Reading a nanobody interface, edit by edit

The target is a bacterial multi-ubiquitin domain-containing protein, possibly a single domain of it.

Target sequence: MSENEKHPERLHIFVNRRRFDEGDGVKPEMTGREIAALVDTPADNAVIRFDSGPDKREIGIDESVHIKNGQHFLVTRKVVEGGNEPGTNRK

Starting nanobody: QVKLQESGGGLVQPGGSLRLSCASSVPISSFLNMGWYRQAPGKQRELVAGISNRGYTFYADSVKGRFTISRDDAKNTVFLQMNSLTTEDTAVYYCNALGDTYDGYEEYWGQGTQVTVSS

Co-folded model of the target and the binder:
């Protein structure tokens, strides 16, 4: 993004420990839907949570939250199909 | 190879309590999240509760105030304390772990433990 003198101050976050920045669509205000989309999780099947800072709560799919640089979020699925094969990796 | 083993299921009367355990063959600190899903006959497997490696918890609305998830990193085990059980809680409960890879993430599942709430 900015090549200005190696002092990148780009807004970035972590979702499921993967790093995302402005080039991925990270912006100062994001909805839960937008956060879930970074990890390809449809809004209707996503549970979005803060995973850093003082807020220990779920984020609504249409709730807008202020993005703080370096924040961590966790996205998990509400409902899954299959899983009759215990211990099997799902890729 | 990651293995998850649930225990603690059984038959209990309404109003009763059970404590489920999920033992991991690898340190649970290596997972982003661990949790419990449940599946009743004819239904999809649904998220019940989760706990991140940072200790942040989630509970489905249907279990809030009745179920408590916790972790013991020294024992590589996650627990689900289930109180005030009703027949609607009857299901197979599956332990789930979310691990990451550089390309995305993987889910690991246990074999399940049956919880039956019945008079």
């Amino acid at each position: 993004m900015s090549e200005n003198e190696k002092h990148p101050e780009r807004l970035h976050i972590f979702v499921n420990r993967r790093r995302f920045d402005e080039g991925d669509g990270v912006k100062p205000e994001m909805t839960g839907r937008e956060i879930a989309a970074l990890v390809d999780t449809p809004a209707d099947n996503a549970v979005i949570r803060f995973d850093s800072g003082p807020d220990k709560r779920e984020i609504g799919i249409d709730e807008s939250v202020h993005i703080k640089n370096g924040q961590h979020f966790l996205v998990t699925r509400k409902v899954v199909e299959g899983g009759n094969e215990p211990g099997t990796n799902r890729k | 190879q990651v293995k998850l083993q649930e225990s603690g299921g059984g038959l209990v009367q309404p109003g009763g309590s059970l404590r489920l355990s999920c033992a991991s063959s690898v340190p649970i600190s290596s997972f982003l999240n661990m949790g419990w899903y449940r599946q009743a006959p004819g239904k999809q497997r649904e998220l019940v509760a989760g706990i991140s490696n940072r200790g942040y918890t989630f509970y489905a609305d249907s279990v809030k105030g009745r179920f408590t998830i916790s972790r013991d990193d020294a024992k590589n085990t996650v627990f689900l304390q289930m109180n005030s059980l009703t027949t609607e809680d009857t299901a197979v409960y599956y332990c789930n772990a979310l691990g990451d890879t550089y390309d995305g993430y993987e889910e690991y599942w246990g074999q399940g433990t049956q919880v039956t709430v019945s008079s």

Residues are numbered sequentially along each chain, without an antibody numbering scheme. Every structure and binding outcome here comes from computation; none has been measured.

The starting nanobody leans heavily on its framework. Its Y37, Q44, R45, L47 and W109 hold the target's stretch from R77 to G87, partly through backbone hydrogen bonds. CDR2 residues S52, R54, Y56 and F58 cover the region around target R49 and D51. In CDR1, L32 rests on target N16 and R17 while N33 hydrogen-bonds to target R49, and E107 of CDR3 forms a salt bridge with target R77. Each mutant is built on the best design so far and compared with it.

1. I51->V/Y105->H leaves predicted binding essentially unchanged. I51 in CDR2 and Y105 in CDR3 only graze the target, and neither replacement makes a lasting contact, so there seems little to lose in this pose. The starting design stays.

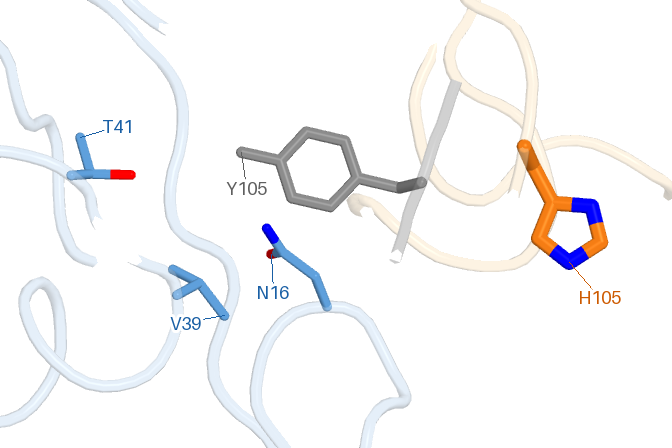
Y105->H near target N16, V39 and T41, with the old side chain gray, the new one orange and target residues blue, as in all close-ups. Here and below, any dashes link polar atoms that lie close in one sampled model; the discussion ignores those that don't recur across predictions.

2. L32->I/E106->F gives a predicted gain. I32 keeps leucine's contacts with target N16 and R17. In CDR3, F106 lies against target G87 and N89, where glutamate made only glancing contact; a flat ring plausibly suits this stretch. Binder L47 and F58 also pick up target T76. Neither edit is tested alone, and both are carried forward.

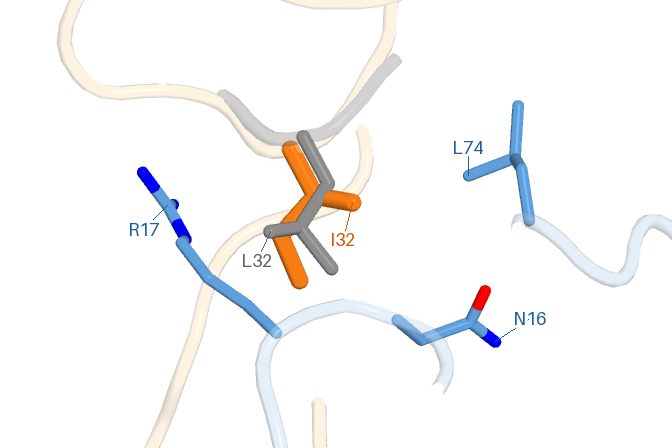
L32->I with target N16, R17 and L74.

3. L98->N/Y105->L sends computed binding sharply down. In the best design so far, Y105 has settled against target N16, R18 and V39 and hydrogen-bonds to the target backbone, while L98, also in CDR3, skims target N16 and R90. The mutant has no reliable pose, so its contacts cannot explain the loss. It is dropped.

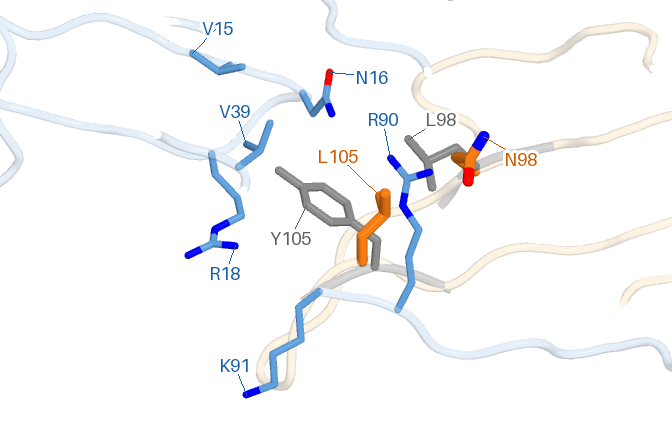
L98->N/Y105->L laid onto the earlier design's pose, with target N16, R18, V39 and R90.

4. Y56->V/L98->N is a much poorer predicted binder and is discarded. Y56 spreads over target F50, D51, S52 and K56 and hydrogen-bonds to the backbone of target G53. Short, branched valine may lack the reach for this surface, but again the pose is too uncertain to assign blame.

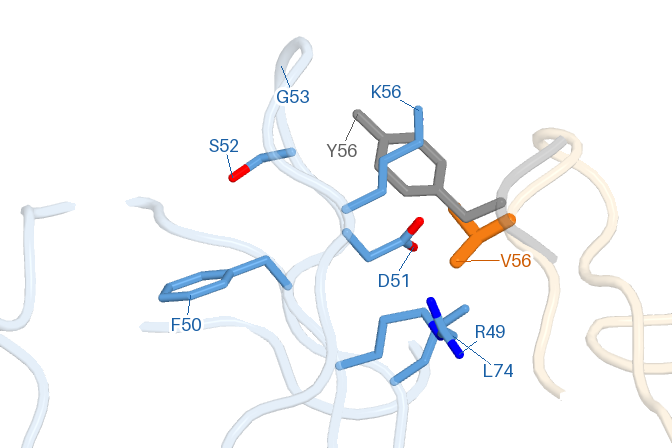
Y56->V beside target F50, D51, S52, G53 and K56.

5. With S52->D/Y105->L, predicted binding is improved. D52 gives up serine's hydrogen bond to target D51, and L105 trades tyrosine's hydrogen bonds for packing on target N16 and R17. Elsewhere, binder N33 bonds to target R49 and binder R54 engages target D55 and K56. The benefit may lie in this resettling, since the edited sites alone do not explain it. Both edits are kept, including the leucine that was part of mutant 3.

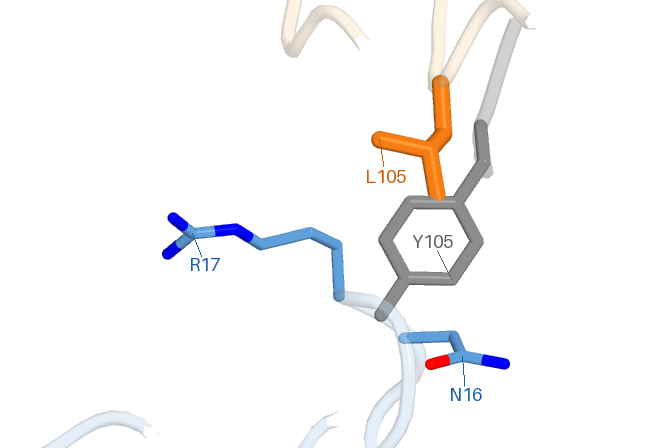
Y105->L with target N16 and R17, the old binder laid onto the new pose.

6. N33->F/Y108->M brings a large predicted loss. F33 reaches target L74 and T76 but cannot make asparagine's hydrogen bond to target R49, and M108 in CDR3 loses tyrosine's contact with target N89. The pose shifts, perhaps to accommodate the ring at 33, and framework contacts suffer. Neither edit is retained.

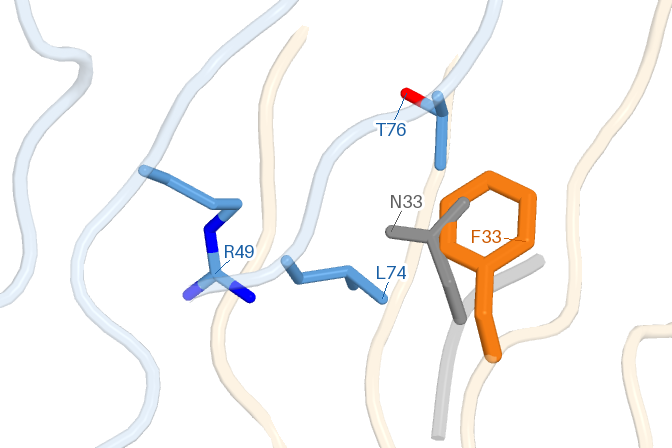
N33->F among target R49, L74 and T76.

7. R54->K/L105->Q is far inferior by the score and is set aside. R54 lies along target D51, S52 and K56 and hydrogen-bonds to the backbone of target G53 and D55. Lysine keeps the charge but hardly makes contact. Polar Q105 lets go of target N16 and R17, and the binder moves. Keeping a charge does not guarantee keeping its contacts.

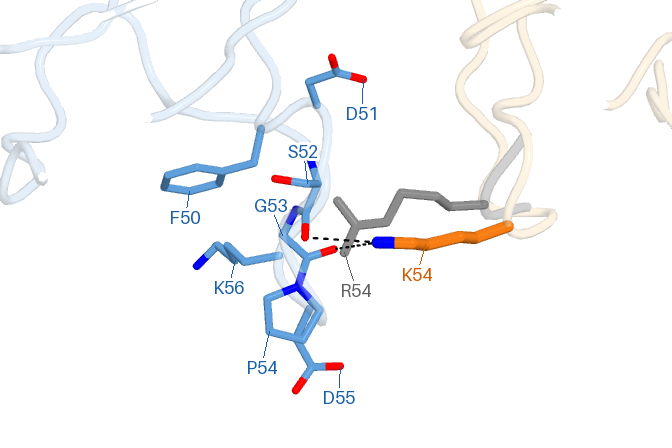
R54->K along the target loop from F50 to K56.

8. Computed binding goes down with Y56->F/F58->L. F56 still rests on target R49, K56 and R57 but lacks the hydroxyl that bonded to the backbone of target E58. L58 keeps target R49 while losing V47 and T76, which suggests that leucine is too small to span them. The mutant is not kept.

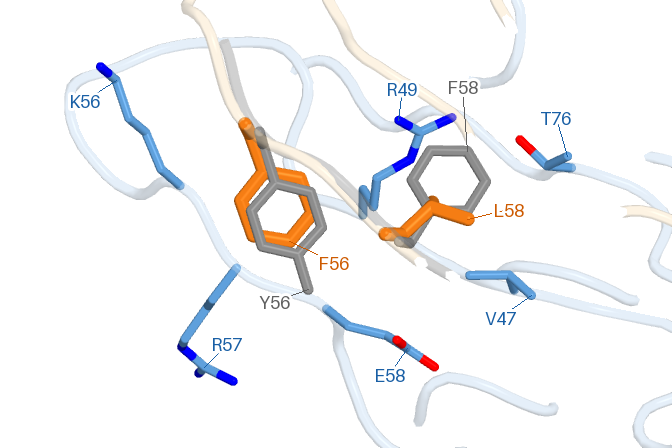
Y56->F/F58->L with target V47, R49, K56, R57, E58 and T76.

9. For R54->K/F58->Y, predicted binding is greatly reduced. Lysine again loses arginine's hold on the target loop, and Y58 keeps target V47 and R49 but misses T76. A salt bridge appears between binder D52 and target R49, yet the pose shifts and binder L47, F106 and Y108 shed contacts. The best design so far stands.

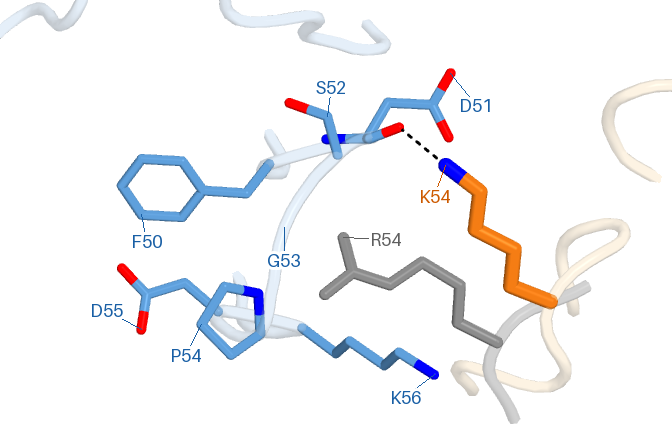
R54->K next to target D51, S52, G53, D55 and K56.

10. I32->K/L105->Y is a poorer predicted binder. K32 stays on target R17 and adds a salt bridge to target D51, while Y105 touches target N16 but not R17. Binder W109 and G110 lose their hold on target G87. An exposed salt bridge may not repay those losses, and the edits are dropped.

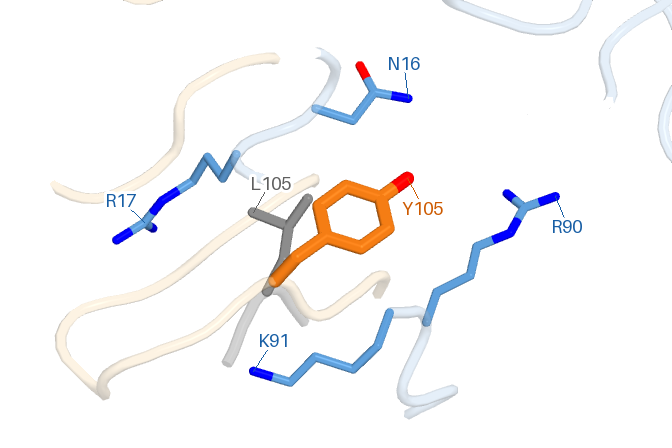
L105->Y with target N16, R17, R90 and K91.

11. R54->G/Y56->L/L98->N is superior by the score. G54 abandons arginine's contacts, L56 keeps target R49 and R57, and N98 hydrogen-bonds to target R90, where leucine had no lasting partner. Binder D52 now forms a salt bridge with target R49, which binder N33 releases. Smaller CDR2 side chains may let that pair close, though no edit can be credited alone. All three are carried forward. N98 also appeared in mutants 3 and 4, so its effect seems to depend on context.

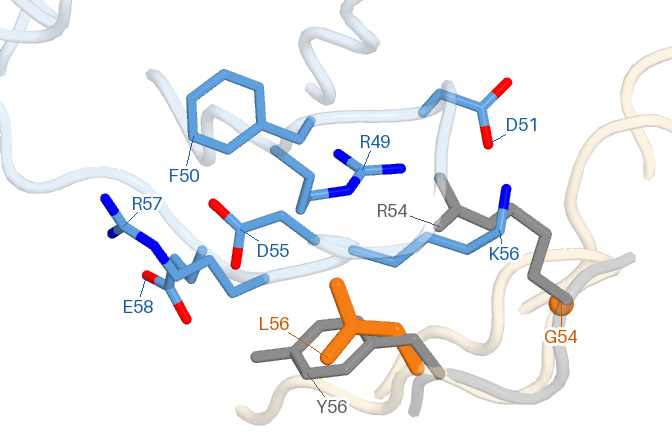
R54->G/Y56->L with target R49, D51, K56 and R57.

12. N33->W/G54->Q causes a steep predicted loss and is rejected. W33 presses on target N16 and L74, while Q54, like glycine, merely brushes target K56. The D52 bridge to target R49 disappears, and binder L56 and F58 lose packing. As in mutant 6, a large ring at 33 may push its neighbours out of place.

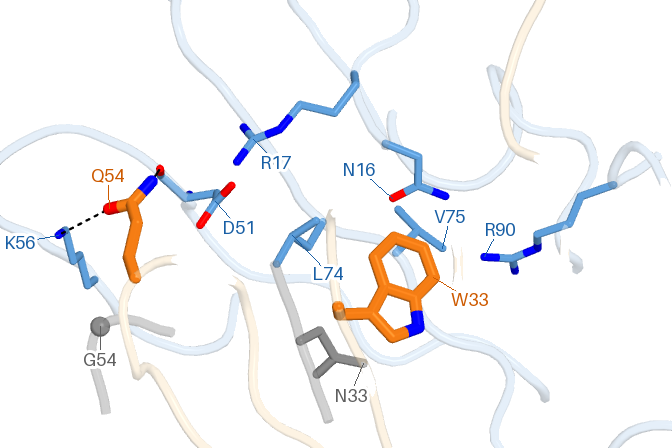
N33->W/G54->Q with target N16, K56 and L74.

13. Computed binding falls a long way with I32->K/F58->L. K32 again pairs with target D51, keeping L74 but leaving R17, and L58 again misses target T76. The pose shifts, costing the D52 salt bridge and the packing of binder R45 on target V80. The new charge pair apparently cannot compensate, and neither edit stays.

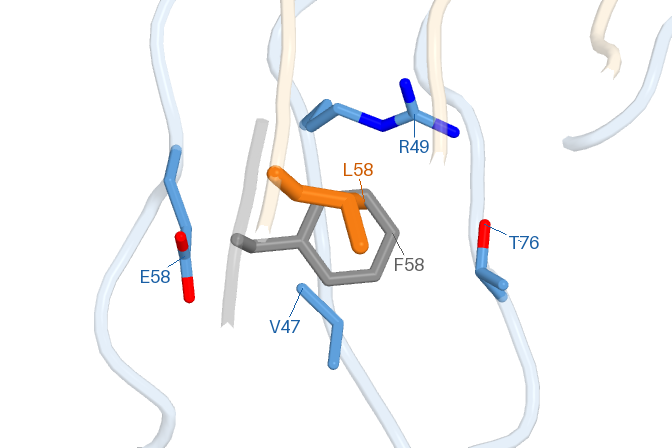
F58->L with target V47, R49 and T76.

14. G54->Y/L105->H is a far poorer predicted binder and is not kept. Y54 gains packing on target K56, but H105 moves to target G87 and N89, giving up leucine's contacts with target N16 and R17 and its backbone bond to target R90. Salt bridges from binder D52 to target R49 and binder D100 to target R17 both vanish, suggesting that CDR2 and CDR3 are each unsettled.

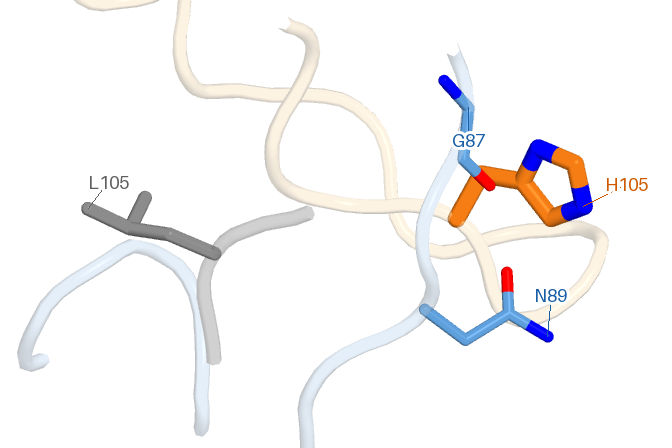
L105->H with target G87 and N89, the old binder laid onto the new pose.

15. With L56->I/F58->Y/F106->E, predicted binding is strongly reduced. I56 exchanges target R57 for K56, and Y58 loses target V47. E106 only grazes target N89, whereas phenylalanine covered G87, T88 and N89. This fits the reading of mutant 2, although the loss could come from any of the edits. All are discarded.

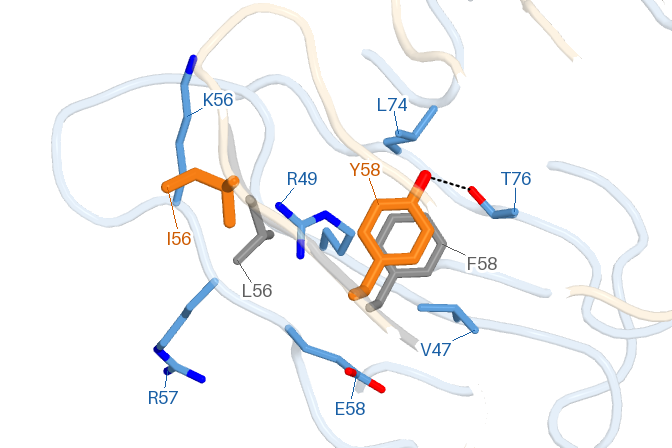
L56->I/F58->Y with target V47, R49, K56, R57 and T76.

16. D52->S/L56->Y is much inferior by the score. Both positions return to their starting residues: S52 hydrogen-bonds to target D51 instead of pairing with R49, and Y56 moves off target R49 and R57 onto D51 and K56. Removing the like-charge clash between binder D52 and target D51 seems not to offset the weakened hold on R49. The best design so far is unchanged.

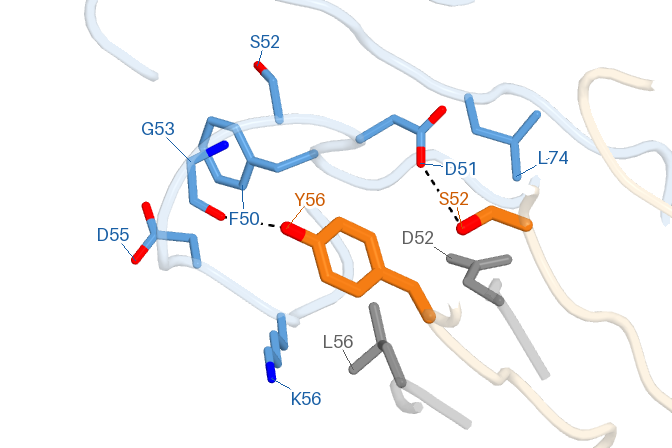
D52->S/L56->Y with target F50, D51 and K56.

17. D52->N/G104->E/L105->V gives a large predicted loss. Neutral N52 also bonds to target D51 and forfeits the salt bridge. In CDR3, E104 finds no stable partner, and the shorter V105 touches target R18 in place of N16 and R17, losing the backbone bond to target R90. Both loops probably contribute, and the mutant is dropped.

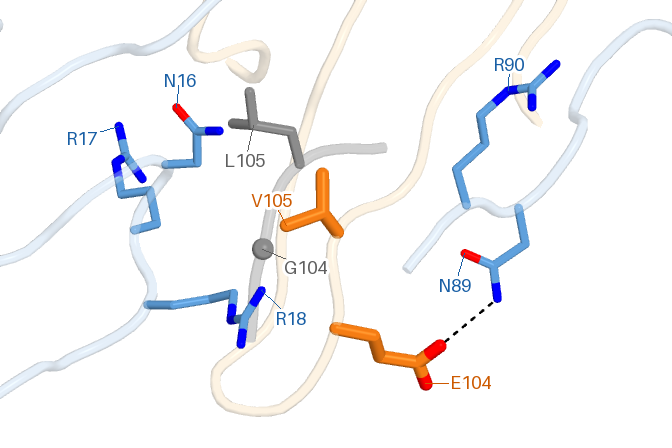
G104->E/L105->V with target N16, R17, R18 and R90.

The best design overall is mutant 11, which carries L32->I/S52->D/R54->G/Y56->L/L98->N/Y105->L/E106->F. It is a far better predicted binder than the start, and its interface is modelled with confidence.

Final nanobody: QVKLQESGGGLVQPGGSLRLSCASSVPISSFINMGWYRQAPGKQRELVAGIDNGGLTFYADSVKGRFTISRDDAKNTVFLQMNSLTTEDTAVYYCNANGDTYDGLFEYWGQGTQVTVSS

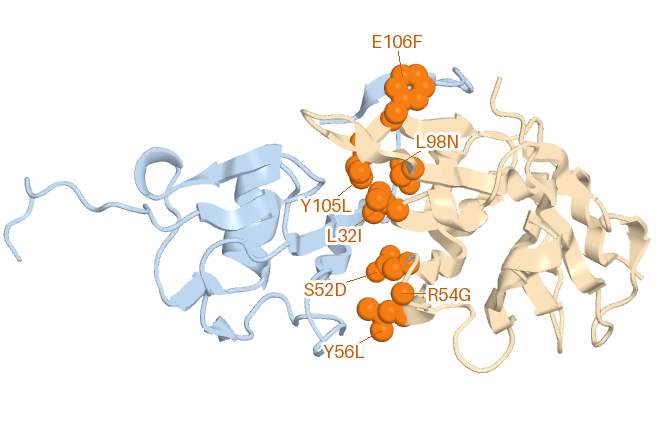
The final complex, target pale blue and binder pale orange, with side chains that differ from the start as orange spheres.

The predictions favor a binder whose framework residues Y37, Q44, R45, L47 and W109 hold the target from T76 to V80. These were never edited, so their importance is inferred from contacts.

In CDR2, they favor surrounding target R49 with an acidic D52 and a nonpolar L56, alongside a phenylalanine at 58 that spans target V47, R49 and T76. Glycine at 54 suits this arrangement. In CDR1, they favor an aliphatic I32 against target R17 and L74, and a small residue at 33.

In CDR3, the favored set is leucine at 105 on target N16 and R17, an aromatic ring at 106 over target G87 to N89, and polar partners for the target's arginines: D100 for R17, and N98 and E107 for R90.

The predictions disfavor large rings at 33, lysine at 32 or 54, leucine or tyrosine at 58, and removing the charge at 52 once it pairs with target R49. Because every mutant combines edits, these preferences are inferences. Across them, a new local contact tends not to pay when established contacts elsewhere give way.